Target, an ArsR family transcriptional regulator from Haloterrigena: MKAIRNRLFDALSSGQRRRILFTLLEREDLVNIDSPPDGVEDRHGAAVDRRHVHLPKLVDYGFIEWDRQANAVTRGSQFAEIEPMLRVVADNRELLPVTLE

Starting design, a 79-residue minibinder: SVKRLIEAILREAGEKNLVNLFDPDAVYEYVKRRAREILGGGEGEEELERELREFRRKYRKVIRQLERFMEEVEEEENN

The site had two adjoining parts. The binder's third helix lay along a largely hydrophobic surface formed by target I4, M85, V88, V89 and L96, with the charged target residues R5 and E81 toward one end. Binder L10, on the first helix, and L21, in the loop after it, met P97 in the target's C-terminal tail, while binder F22 rested on target F9 and L12. All structures and outcomes here were computed, with each verdict coming from a predicted interface and none from an experiment.

Each candidate was compared with the template, meaning the best design up to that point. Mutations are always in the binder.

The first candidate carried L66G, in the third helix, where the leucine had packed against target M85, V88 and V89. It scored about level with the template and was not kept. Glycine only grazed target P84, M85 and V88, and the binder shifted: its M70 left target I4 and reached M1, while its L21 and F69 lost their contacts with target P97 and M85, respectively. The altered pose may have compensated for the missing side chain, so the tie did not show that leucine contributed nothing.

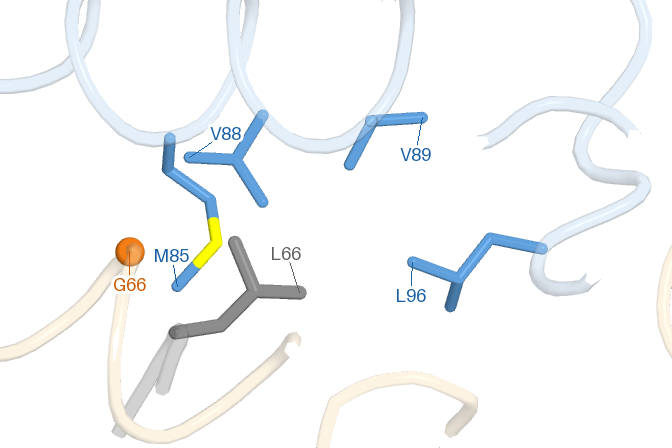
L66G near target M85, V88, V89 and L96, with the old side chain gray, the new one orange and target residues blue. The close-ups each come from a single predicted structure, whose polar contacts are dashed; some don't hold up in repeat predictions, and the text doesn't count them.

R11A shortened a first-helix arginine that had only brushed target P97. The prediction was essentially unchanged, and the template stayed. Alanine made the same marginal contact, and binder E7 came to rest on target E94. The long, charged side chain apparently added little here.

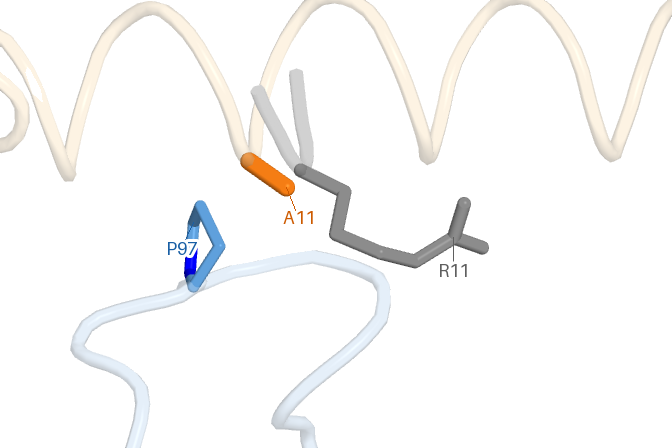
R11A beside target P97.

L66R returned to the leucine seated on target M85, V88 and V89. This candidate scored below the template and was dropped. It gave no reliable pose from which to read contacts. Since glycine had been tolerated, lost leucine packing alone was a poor explanation; more likely, a large charged group was hard to accommodate against a nonpolar surface.

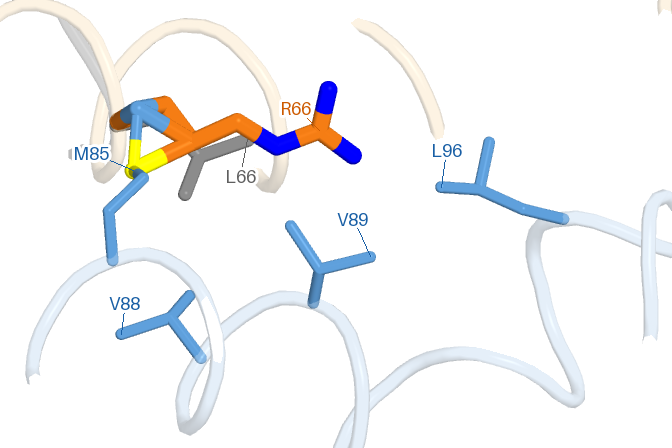
L66R with target M85, V88, V89 and L96.

In I63L, a third-helix isoleucine at the very edge of contact with target L96 became its isomer. Predicted binding weakened, so isoleucine stayed. The binder could not be placed on the target with confidence, and the faint original contact did not explain why so conservative a change mattered.

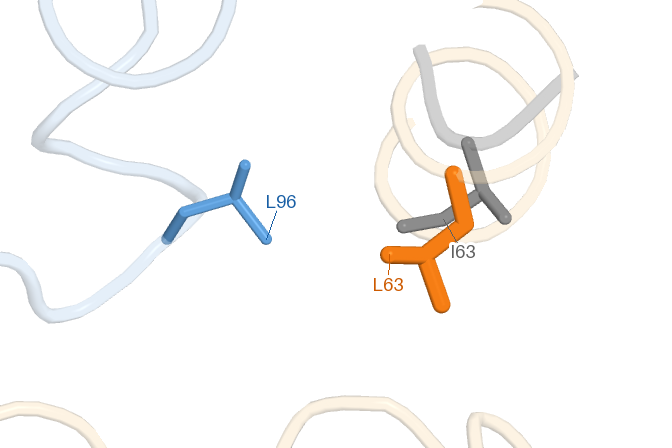
I63L next to target L96.

E74Y put an aromatic ring near the end of the third helix, where glutamate had lain against target K2 and I4. It scored below the template and was set aside. No dependable pose emerged. The rigid, bulky ring may have fitted poorly beside the target's N-terminus, where a flexible polar side chain could stay partly in water.

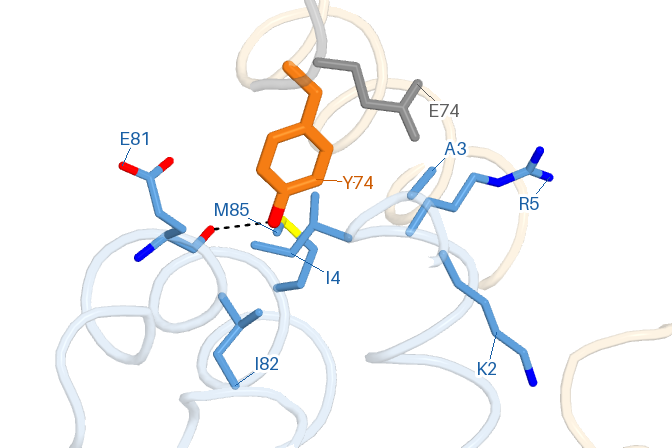
E74Y among target K2, I4, R5, E81 and M85.

F69L reduced the size of a third-helix residue that had covered target M85 and V88. The candidate was predicted to bind more tightly and became the template. Leucine sat on target P84 and M85, and its neighbors adjusted: binder M70 exchanged target I4 for F9, and binder V73 gained target M85. The smaller side chain probably let this stretch of helix settle more snugly around that methionine while keeping the contact hydrophobic.

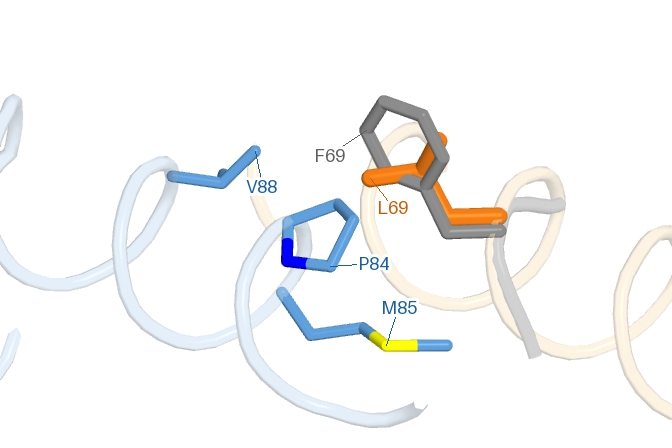
F69L with target P84, M85 and V88.

Next door, M70F replaced a methionine that now touched target R5, F9 and M85. It scored on a par with the template, and methionine was retained. Phenylalanine kept those partners and also reached target L8. The patch seemed to accept either large hydrophobic side chain, with no evident reward for the extra reach.

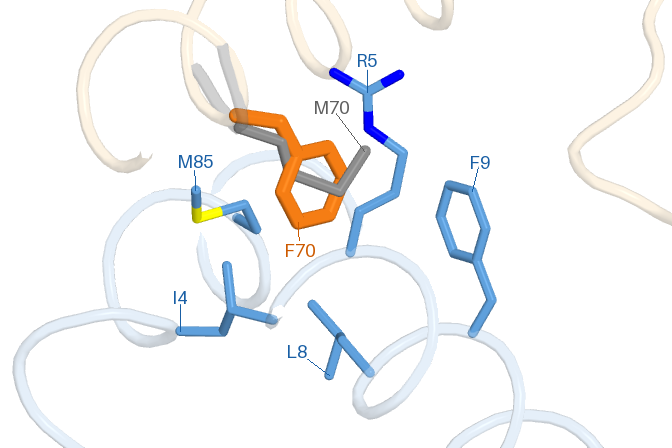
M70F among target I4, R5, L8, F9 and M85.

N17D introduced a negative charge in the loop after the first helix, where asparagine had made only glancing contact with target S13. The candidate came out about even with the template and was not adopted. Aspartate nevertheless packed on target S14, hydrogen-bonded to the backbone of G15 and formed a salt bridge with R18; binder E74 also gained a hydrogen bond to the backbone of target R5. Exposed polar groups give up water to pair with each other, which may have offset the benefit.

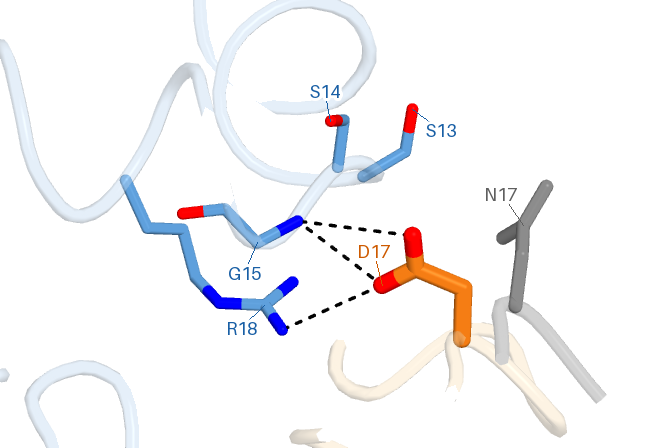
N17D near target S13, S14, G15 and R18.

K58F changed a third-helix lysine that had leaned on target L95. It scored far below the template and was discarded. The model found no trustworthy pose. A lysine can lay its hydrocarbon stem on a leucine while its charged tip stays in water, and a rigid, uncharged ring presumably could not fill that role at the rim of the interface.

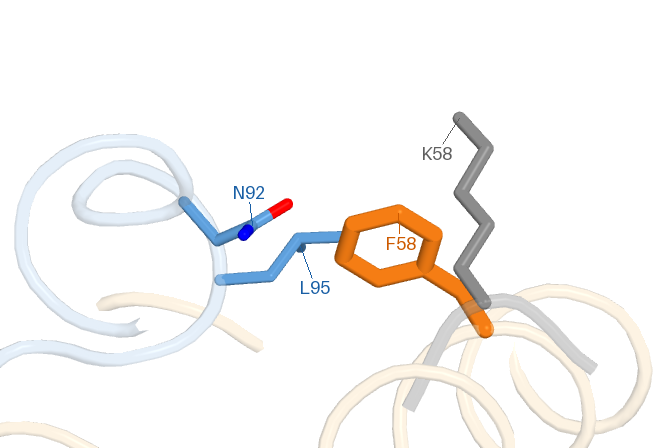
K58F beside target N92 and L95.

E67D shortened a third-helix glutamate that, in this template, was only just in contact with target R5. Predicted binding hardly moved, and the mutation was left behind. Aspartate made a salt bridge with R5, and binder E77 no longer sat close to the like-charged target E81. Both changes looked favorable, so the contacts did not account for the tie.

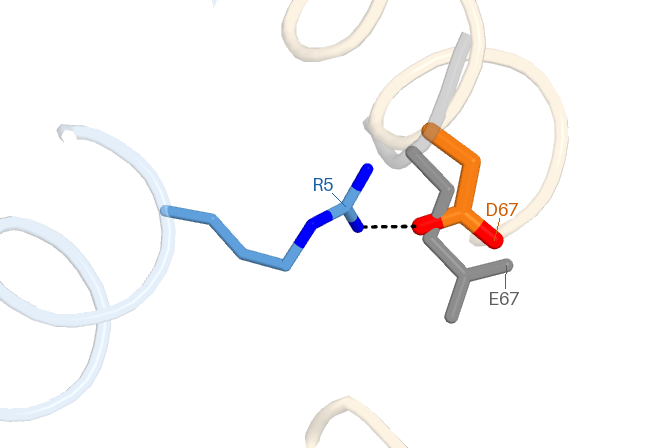
E67D facing target R5.

L21P altered the loop leucine that had rested on target P97. This candidate scored far above the template and replaced it, carrying F69L along. Proline packed on both P97 and V98 of the target. Binder V19 and V27 also closed in on P97, and binder E15 formed a backbone hydrogen bond with target T99. Proline restricts the backbone, and it probably held the loop in a shape that suited the target's tail, letting several residues engage together.

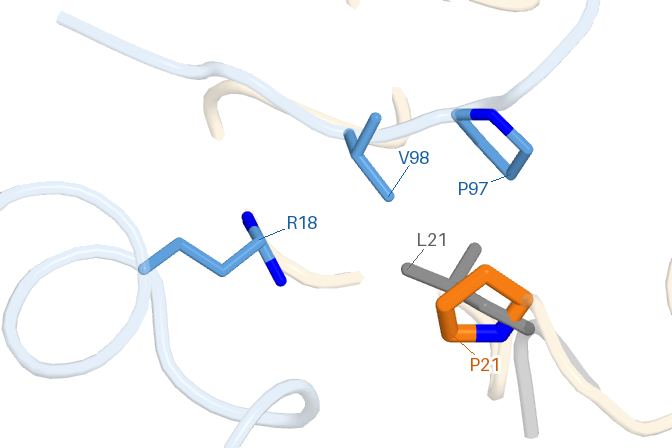
L21P with target R18, P97 and V98.

E76L removed a negative charge that had sat near target E81, at the far end of the third helix. The result was indistinguishable from the template, which stood. Leucine found no consistent partner on the target. Any repulsion from the glutamate had probably been mild in such an exposed place.

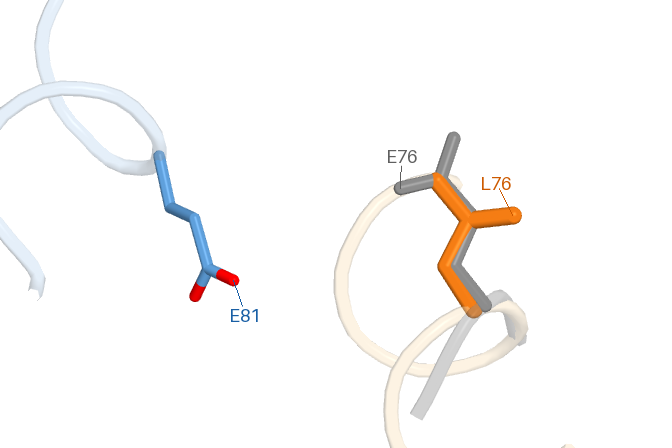
E76L near target E81.

N17D was then tried on the template containing F69L+L21P, where the asparagine skimmed target S13, S14, G15 and R18. It was predicted to bind more tightly, and it was carried forward. As before, aspartate packed on target S14, hydrogen-bonded to the G15 backbone and paired with R18. In addition, binder P21 reached target S13 and binder F22 reached target V89. Only L21P distinguished this background from the earlier one, which suggested that the same polar contacts were worth more once proline had organized the loop.

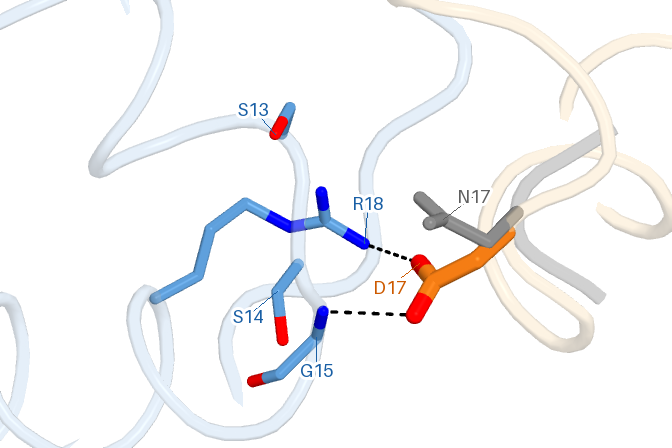
N17D in the loop containing P21, with target S13, S14, G15 and R18.

L18A trimmed the adjacent loop leucine, which had no lasting contact with the target. It neither raised nor lowered predicted binding appreciably, and was not kept. Alanine also stayed clear of the target, although binder V73 lost its contact with target M85. This side chain seemed to matter little despite lying between residues that did touch.

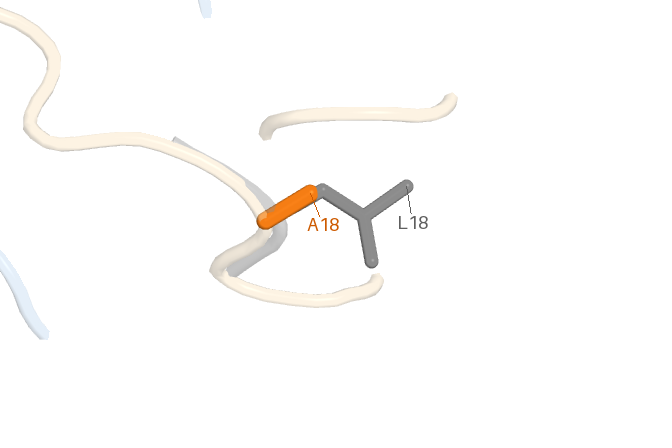
L18A, with no target residue close enough to be drawn.

G44M added a side chain in the loop before the third helix, where glycine had not engaged the target. The candidate tied with the template, so glycine remained. Methionine made no stable contact either, and the backbone hydrogen bond between binder G14 and target T99 disappeared. The position was probably too remote for added hydrophobic surface to help.

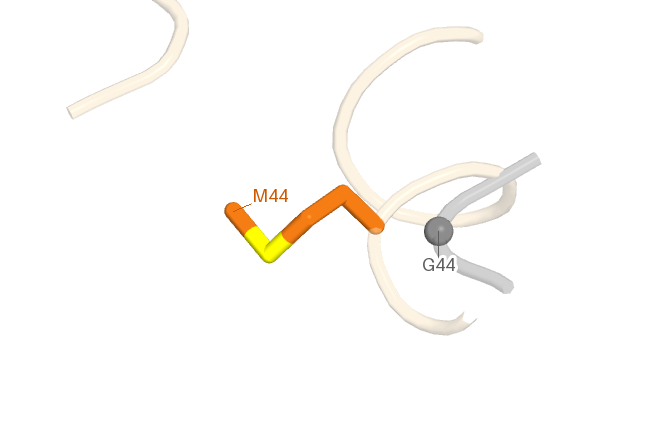
G44M, with no target residue within drawing range.

E74T revisited the third-helix glutamate, which by now packed on target M1 and I4 and hydrogen-bonded to the M1 backbone. It scored much like the template and was passed over. Threonine kept only a slight touch on I4, implying that the glutamate's contacts with the target's N-terminus were dispensable.

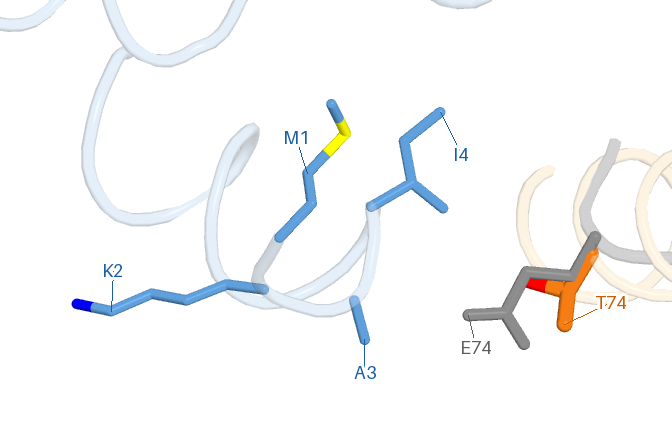
E74T beside target M1, K2, A3 and I4.

E74F replaced the same glutamate, with its hold on target M1 and I4, by a nonpolar ring. The candidate was predicted to bind more weakly, and the template was unchanged. Phenylalanine packed on target I4, E81 and M85, while binder M70 lost I4. With tyrosine also unfavorable and threonine neutral, aromatic bulk was the likely problem, perhaps because it competed for surface that M70 already used.

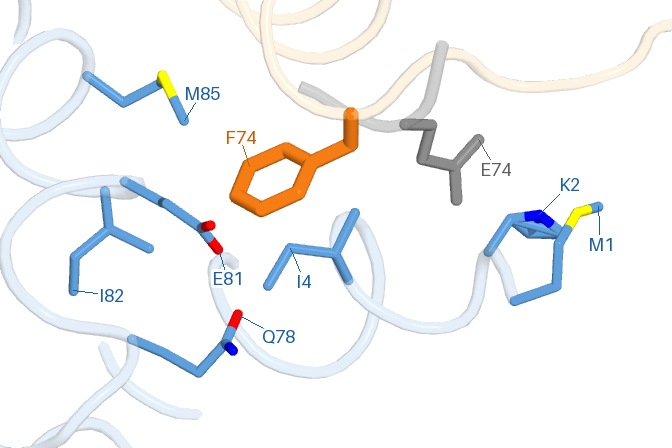
E74F among target M1, K2, I4, E81 and M85.

K58R exchanged the lysine lying against target L95 for the other long basic residue. No real difference was predicted, and lysine stayed. Arginine packed on L95 as well. Set beside K58F, this supported the idea that the position suited a flexible stem with a charged tip.

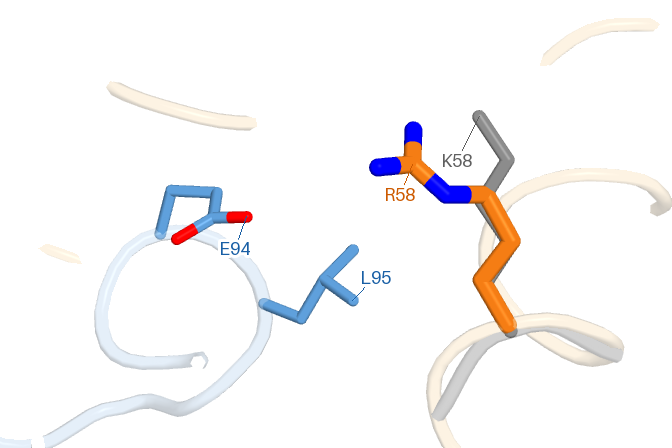
K58R near target E94 and L95.

E71F placed a ring at a third-helix position where glutamate had no regular target partner. It scored about the same as the template and was not taken up. Phenylalanine found no partner either, probably because the position pointed away from the binding face.

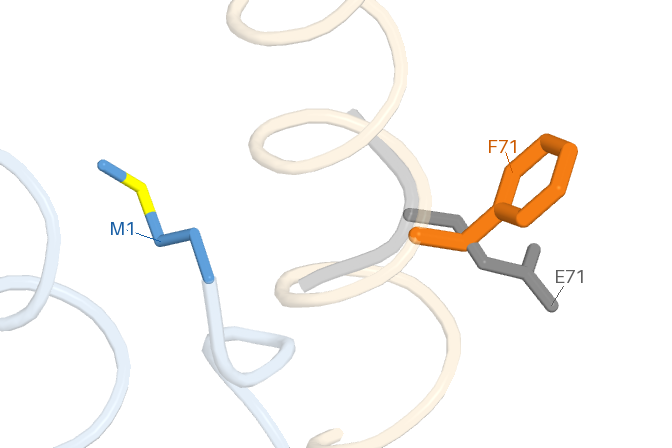
E71F near target M1.

The best design overall was N17D+L21P+F69L, which scored far above the starting design and had a confidently predicted interface.

Its sequence: SVKRLIEAILREAGEKDLVNPFDPDAVYEYVKRRAREILGGGEGEEELERELREFRRKYRKVIRQLERLMEEVEEEENN

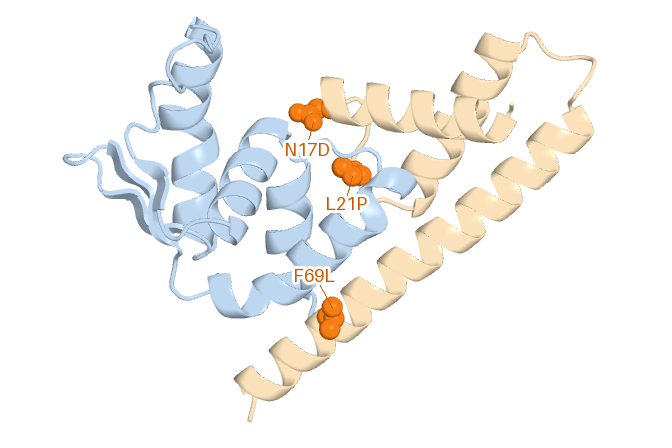
The final complex, with the target pale blue, the binder pale orange and the side chains that differ from the start as orange spheres.

For this target, the predictions favor a binder that holds the tail with a well-shaped loop and covers the helical surface with hydrophobic side chains. Proline at binder position 21 gave the largest predicted gain, gathering with binder L10, V19 and V27 around target P97. With that proline present, aspartate was preferred at binder position 17, facing target R18 and the G15 backbone. Binder F22 covered target F9, L12 and V89 in the final model, though it was never varied.

Along the binder's third helix, the predictions favor leucine over phenylalanine at 69, against target P84 and M85, and accept methionine or phenylalanine at 70. Position 66 suited an uncharged residue, with leucine giving the fuller packing. At the rim, lysine or arginine served at 58, either acidic residue at 67, and glutamate or threonine at 74. The binder changes to avoid are arginine at 66, leucine at 63, phenylalanine at 58 and either tested aromatic residue at 74. Hydrophobic additions at 44, 71 and 76, where they found no target surface, brought no predicted benefit.